Q: How does a binder grip a site where greasy methionine and isoleucine side chains lie among small polar groups and charges of both signs? That is the problem posed by the bacillithiol system redox-active protein YtxJ from Flavobacteriales.

The target sequence is: MGWFNKSSFNWTNIVSFNNLEDFMKLSYDHKLLLFKHSTRCSISSMAKNRIEVVNQSKIENCFLLDLISYREISDKIESIFQVKHESPQVLIIKDGKCIQHLSHMEINWSNIN

The starting minibinder, 74 residues long, is: ESAEMRRLRAEGRRLVARAERFVDELNARPEHYRDVRVMARELERARSPERLRRVLAYLEEWWPFFQAHVRASQ

The two are predicted to dock like this:
Amino acid sequence: MGWFNKSSFNWTNIVSFNNLEDFMKLSYDHKLLLFKHSTRCSISSMAKNRIEVVNQSKIENCFLLDLISYREISDKIESIFQVKHESPQVLIIKDGKCIQHLSHMEINWSNIN
Amino acid sequence: ESAEMRRLRAEGRRLVARAERFVDELNARPEHYRDVRVMARELERARSPERLRRVLAYLEEWWPFFQAHVRASQ
């Protein structure tokens, strides 16, 4: 049924250091988007909604980190990629490196290369 | 500042004032007042009509998310 096949946007959650390790490995095969999300922030919720627009997506592999629950993982990400933490923040990762980052109202598919 | 910029900034101030009234009416938490101040600052920092239009569109898009967060904290 054609109309039942319309896909929704799907996040892969990072909830452990193992997940972050797998994310890093996958970046050598694909361009990845990492969304650092604050569930208590209206600006973060709006930015997340902007990325969830399926017909504008430029990157298939999108990952979500909950900043409230996983501060320690967020700290590791800042250390690995040498990008100053911001909330909300999107990192574009390829070959283990952050090739682009966007924060706050700049988060939009139109600004992703 | 151009007449177009003054008109756009005035509209943005109306949208910010709407958010200010909302947080006052609901006696919202300090973080929600801070969110309104952040949006007000983005509005006043804009230096071109193009940036102002983006801020206005952002304020309109933000409004329902903001209302939801304030209500959830009640």

A: In general, it has to cover nonpolar surface without stranding polar groups away from water. Every structure and effect on binding described here comes from computation, not experiment. Each round makes replacements in the template, meaning the best binder design so far.

Q: Does R54N with F65A leave the binder's affinity intact?

A: No, predicted affinity drops. Both sit in binder helix 3. F65 lies against target S45, M46 and N49, which alanine no longer holds, while position 54 only grazes the target either way. The missing ring is the likelier cause, though the pair is not separated.

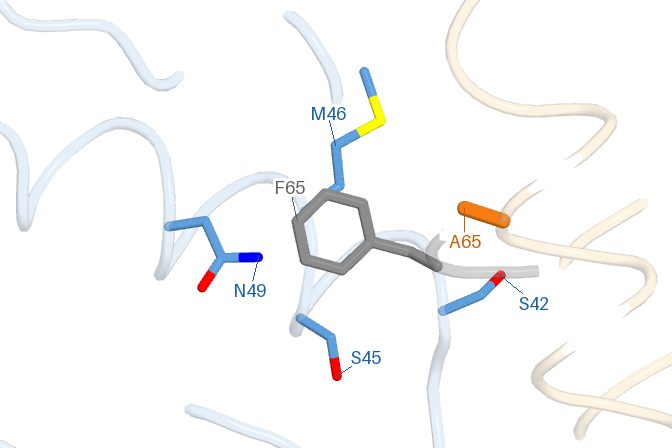
F65A is shown with the old side chain gray, the new one orange, and target S42, S45, M46 and N49 blue. Here and below, any dashes link polar atoms that lie close in one sampled model; the text counts only contacts that most of the models share.

Q: Explain whether E61F gains or loses affinity compared with the template.

A: It loses affinity in the prediction. The helix 3 glutamate touches target M46 and forms a salt bridge with target R50. Phenylalanine reaches both, but cannot pair with the charge. Either that loss or the ring's bulk could be responsible.

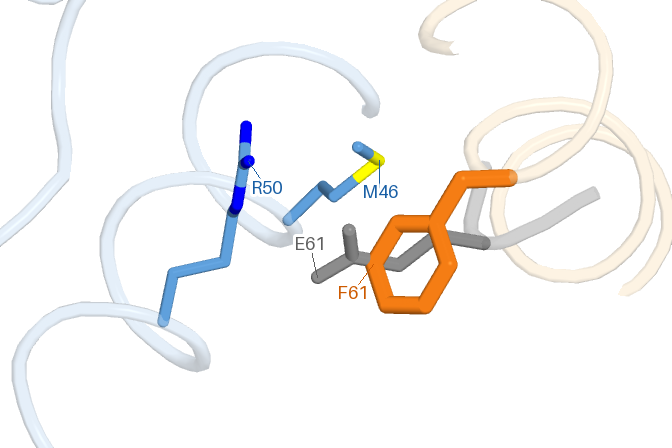
E61F is shown with target M46 and R50.

Q: How would E61I change the interaction with the target?

A: It likely wouldn't change the predicted strength, and the template stays. Isoleucine keeps target M46 but gives up the bridge to R50, while binder D35 and E42 find new contacts. The bridge therefore looks dispensable here, so its loss alone may not explain the phenylalanine result.

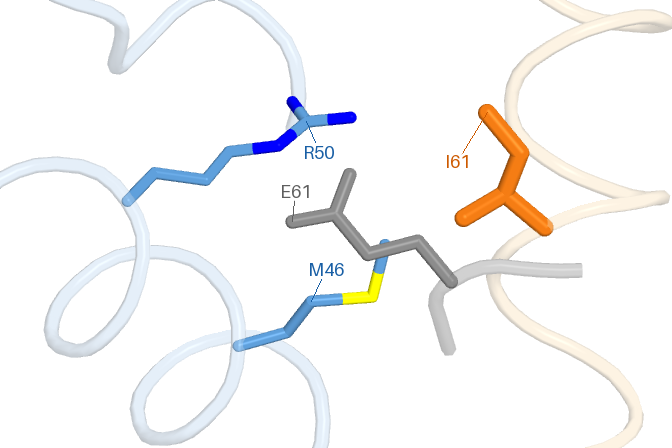
E61I is shown beside target M46 and R50.

Q: Does D35S with Y58W leave affinity intact?

A: Predicted affinity actually increases, and both enter the template. Position 35, in helix 2, only brushes the target before and after. In helix 3, tyrosine meets target M46, R50 and M105, whereas tryptophan keeps just M105. These contacts don't explain the gain, and neither replacement can take sole credit.

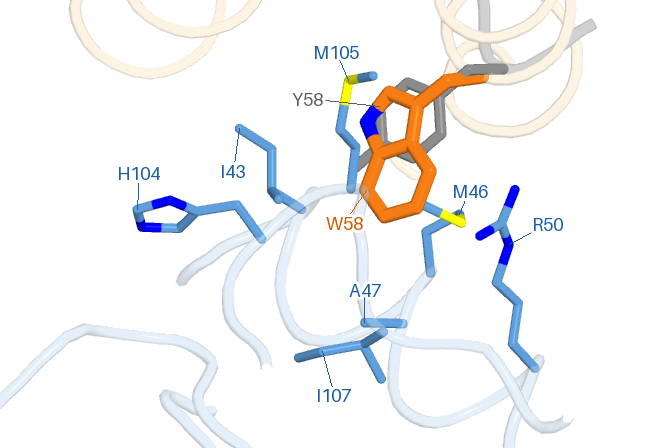
Y58W is shown among target I43, M46, A47, R50, H104, M105 and I107.

Q: Does the variant with E31D and V38F gain or lose affinity?

A: It gains predicted affinity and becomes the template. Both positions are in helix 2. Either acid at 31 merely skims target R40, but phenylalanine at 38 extends valine's contact with target I43 to H104, as binder M39 leaves I43. The broader ring plausibly covers this patch better, although its effect is not isolated.

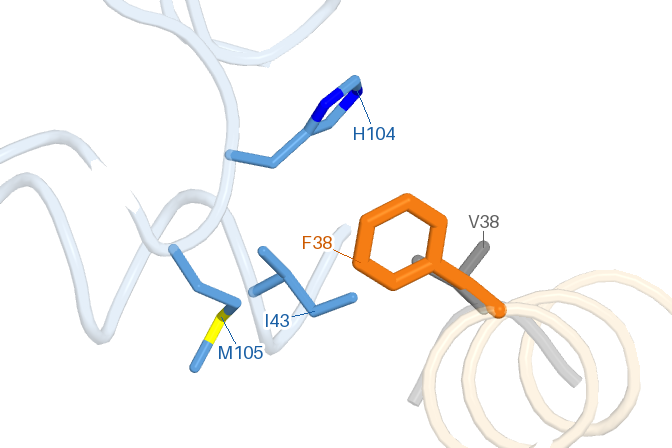
V38F is shown with target I43, H104 and M105.

Q: How would W62K with H69F change the interaction?

A: It would weaken it greatly, by prediction. In the template's helix 3, W62 hydrogen-bonds to target S42 and rests on I43, while H69 hydrogen-bonds to target S45 and lies along R40, C41 and S42. The variant cannot be placed reliably, so its contacts are unknown. Trading one ring for a charge and removing the other's polar atoms could both hurt.

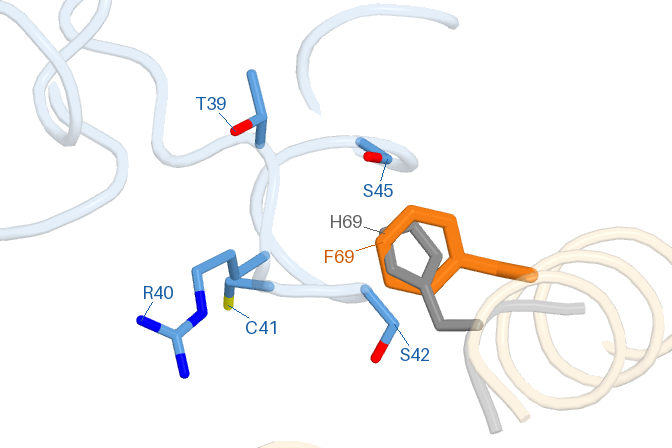
H69F is shown with target T39, R40, C41, S42 and S45.

Q: Is affinity intact after F38L with F65D?

A: No, computed affinity drops sharply. Leucine at 38 still meets target I43 and H104, but aspartate at 65 loses the ring's hold on target S45, M46 and N49. That points toward position 65, where a short, charged group is probably poor cover for methionine.

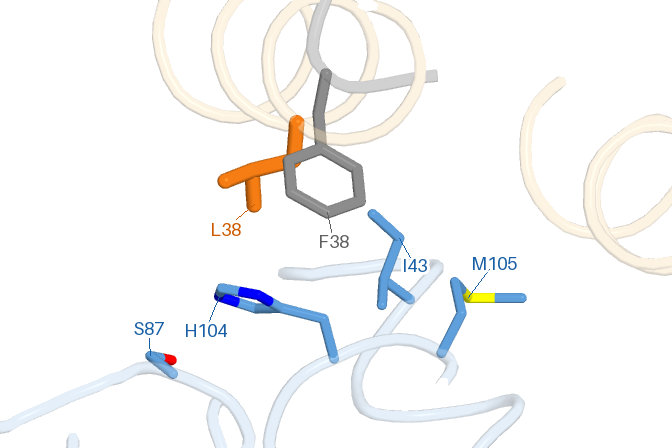
F38L is shown with target I43, S87, H104 and M105.

Q: Explain whether R47E gains or loses affinity.

A: Neither; predicted affinity is conserved, and the replacement is not kept. This binder loop position has no lasting contact with the target in either form, which probably explains why it tolerates a reversed charge.

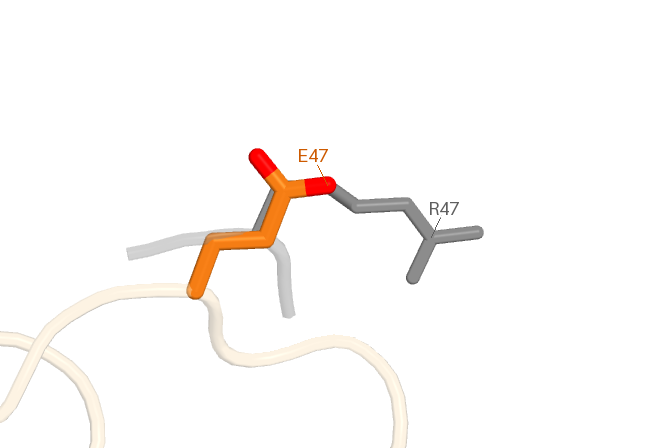
R47E is shown with no target residue near enough to draw.

Q: How would R29P change the interaction?

A: It is predicted to strengthen it, so proline joins the template. The loop arginine only grazes target R40, and proline makes no steady contact. Elsewhere, binder S35 gains a hydrogen bond to target S42 and settles against I43. Proline restricts the backbone, so it may help indirectly by positioning helix 2.

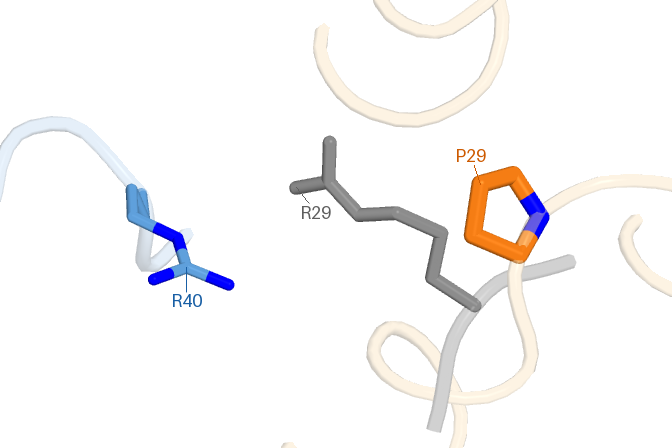
R29P is shown with target R40.

Q: Does D31H with F65D leave affinity intact?

A: No, modelled affinity falls steeply. Position 31 goes from no steady contact to a light brush with target R40. Aspartate at 65 touches target M46 but loses S45 and N49. A large loss again accompanies F65D, now with a different partner, which strengthens the case for the ring.

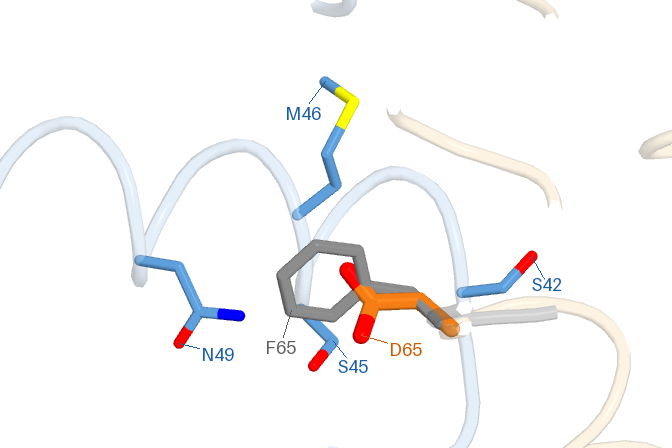
F65D is shown with target S42, S45, M46 and N49.

Q: Does S35K with E61D gain or lose affinity against the template?

A: It loses a great deal of predicted affinity. No dependable bound arrangement emerges, so only the old contacts offer clues. Lysine may be too long for serine's place against target S42 and I43, and aspartate may fall short of target M46 and R50.

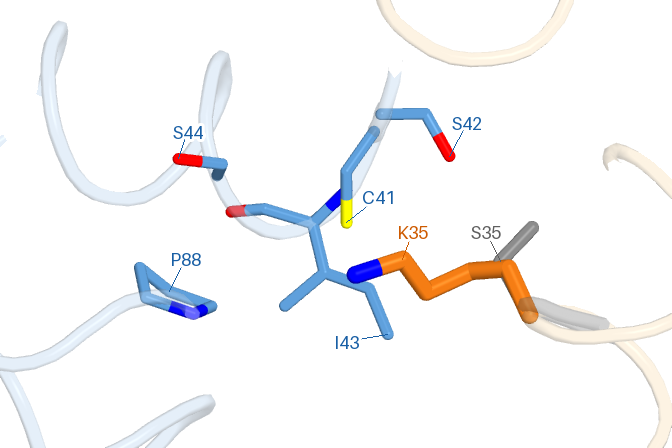
S35K, laid onto the earlier design's pose, is shown with target C41, S42, I43, S44 and P88.

Q: How would W62I with F65S change the interaction?

A: It would be expected to weaken it greatly. Isoleucine at 62 touches target M46 in place of S42 and I43, and cannot make tryptophan's hydrogen bond. Serine at 65 keeps none of the ring's steady contacts, and binder S35 also loses its bond to S42. Shrinking both rings probably leaves this target helix poorly covered.

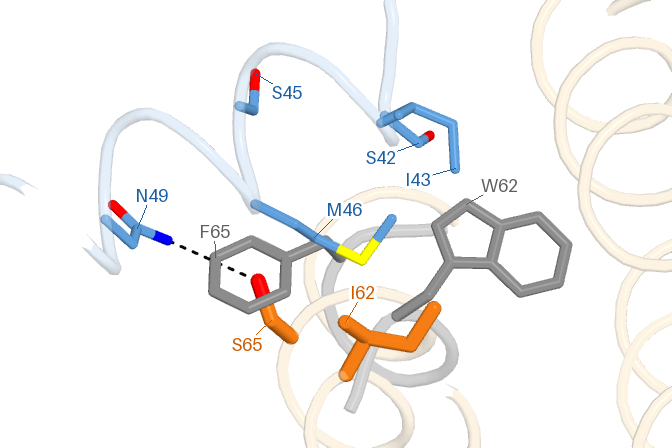
F65S and W62I are shown with target S42, I43, S45, M46 and N49.

Q: Does R51E with F66L leave affinity intact?

A: Yes, predicted affinity is about the same, and the template stays. In helix 3, glutamate at 51 gives up arginine's salt bridge to target E106, while leucine at 66 meets target S42 as phenylalanine does. Neither that bridge nor an aromatic ring at 66 seems essential.

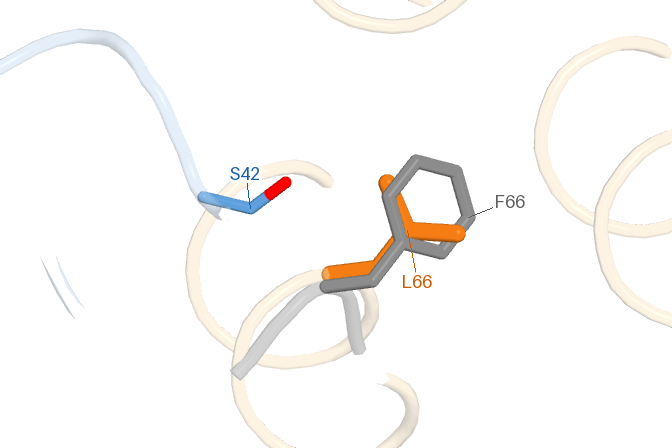
F66L is shown beside target S42.

Q: Explain whether E61L with F66D gains or loses affinity.

A: It loses heavily in the prediction. The template's E61 meets target M46 and R50, and its F66 meets target S42, but the variant's placement is too uncertain to compare. Since isoleucine is tolerated at 61 in an earlier template, and leucine at 66 in this one, the new charge at 66 is the stronger suspect.

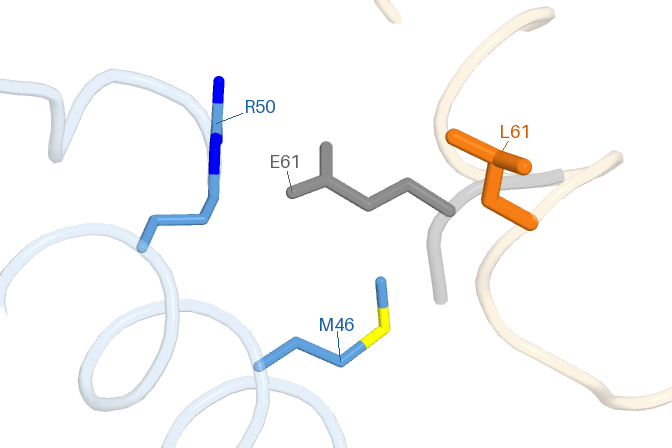
E61L is shown with target M46 and R50.

Q: How would R51L with E61K change the interaction?

A: It would weaken it markedly, as modelled. Leucine at 51 loses the bridge to target E106, and lysine at 61 keeps target M46 but leaves R50. Each bridge is lost without evident cost in another round, so the trouble may be losing both together, or bringing a positive charge near R50.

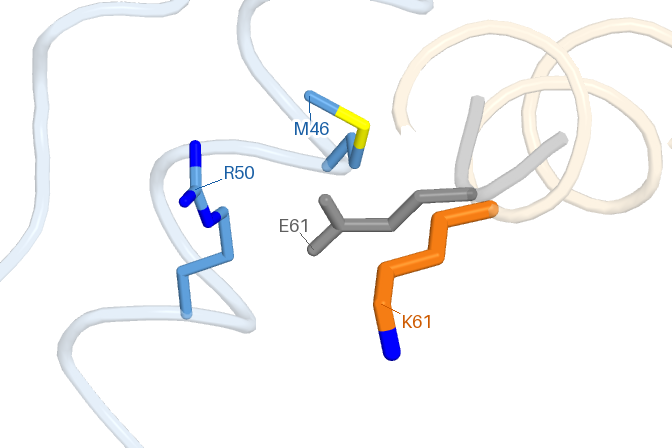
E61K is shown with target M46 and R50.

Q: Is affinity intact after E42L with W62F?

A: No, predicted affinity drops a long way. Leucine at 42, in binder helix 2, reaches target M105 where glutamate has no steady contact. Phenylalanine at 62 touches target S42, I43 and M46, but cannot hydrogen-bond to S42. The added nonpolar contact apparently fails to offset that loss or the shifts around it.

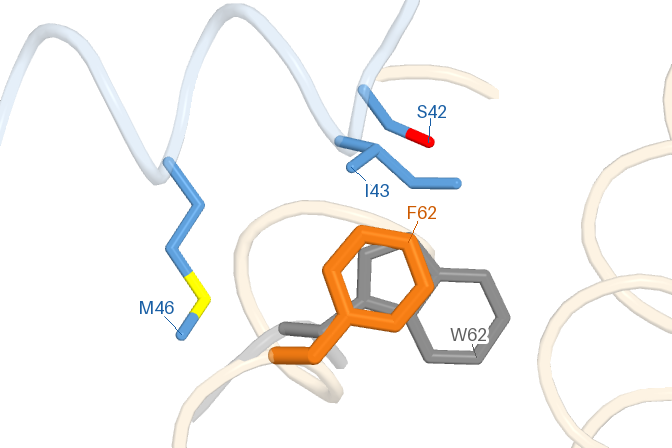
W62F is shown with target S42, I43 and M46.

Q: Does F38L with W62F gain or lose affinity?

A: It loses substantially in computed affinity. Leucine retains target I43 and H104, and phenylalanine again fills position 62 without the bond to target S42. The recurrence suggests that tryptophan's ring NH or its size matters, although F38L may contribute too.

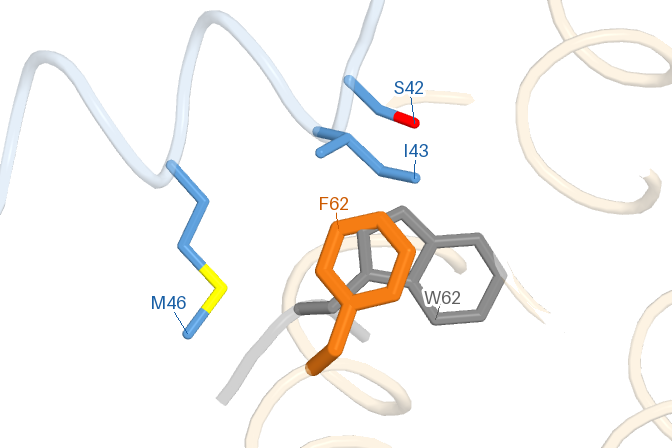
W62F is shown against target S42, I43 and M46.

Q: Which design is best overall?

A: The one carrying R29P, E31D, D35S, V38F and Y58W. It is predicted to bind far better than the start, with a confidently modelled interface.

Its sequence is: ESAEMRRLRAEGRRLVARAERFVDELNAPPDHYRSVRFMARELERARSPERLRRVLAWLEEWWPFFQAHVRASQ

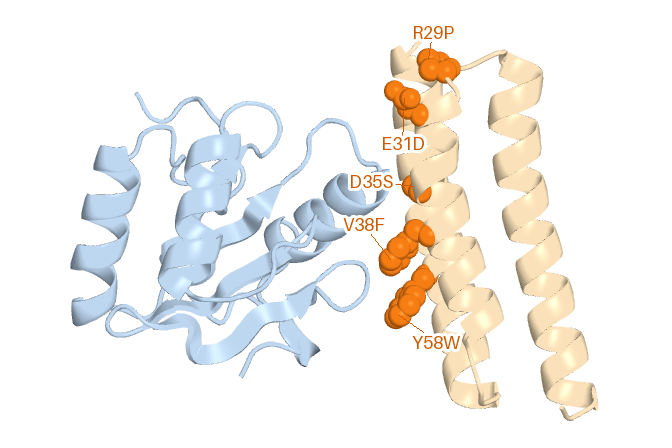
The whole final complex is shown with the target pale blue, the binder pale orange, and side chains that differ from the start as orange spheres.

Q: What does this target want from a binder?

A: The predictions favor large rings on binder helix 3: tryptophan at 62 to cover target I43 and hydrogen-bond to S42, and phenylalanine at 65 over target S45, M46 and N49. The best design also keeps H69 bonded to target S45 and sets W58 against target M105 and E106. On helix 2, they favor a small serine at 35 and phenylalanine at 38 across target I43 and H104, with proline at 29 in the preceding loop.

Binder positions 47 and 51 appear tolerant of charge reversal, 66 accepts leucine, and 61 suits glutamate, though isoleucine does about as well in the starting design. The predictions argue against smaller or charged side chains at 62 and 65, lysine at 35, aspartate at 66, and phenylalanine or lysine at 61. Most of these preferences come from paired replacements, so each position's share remains an inference.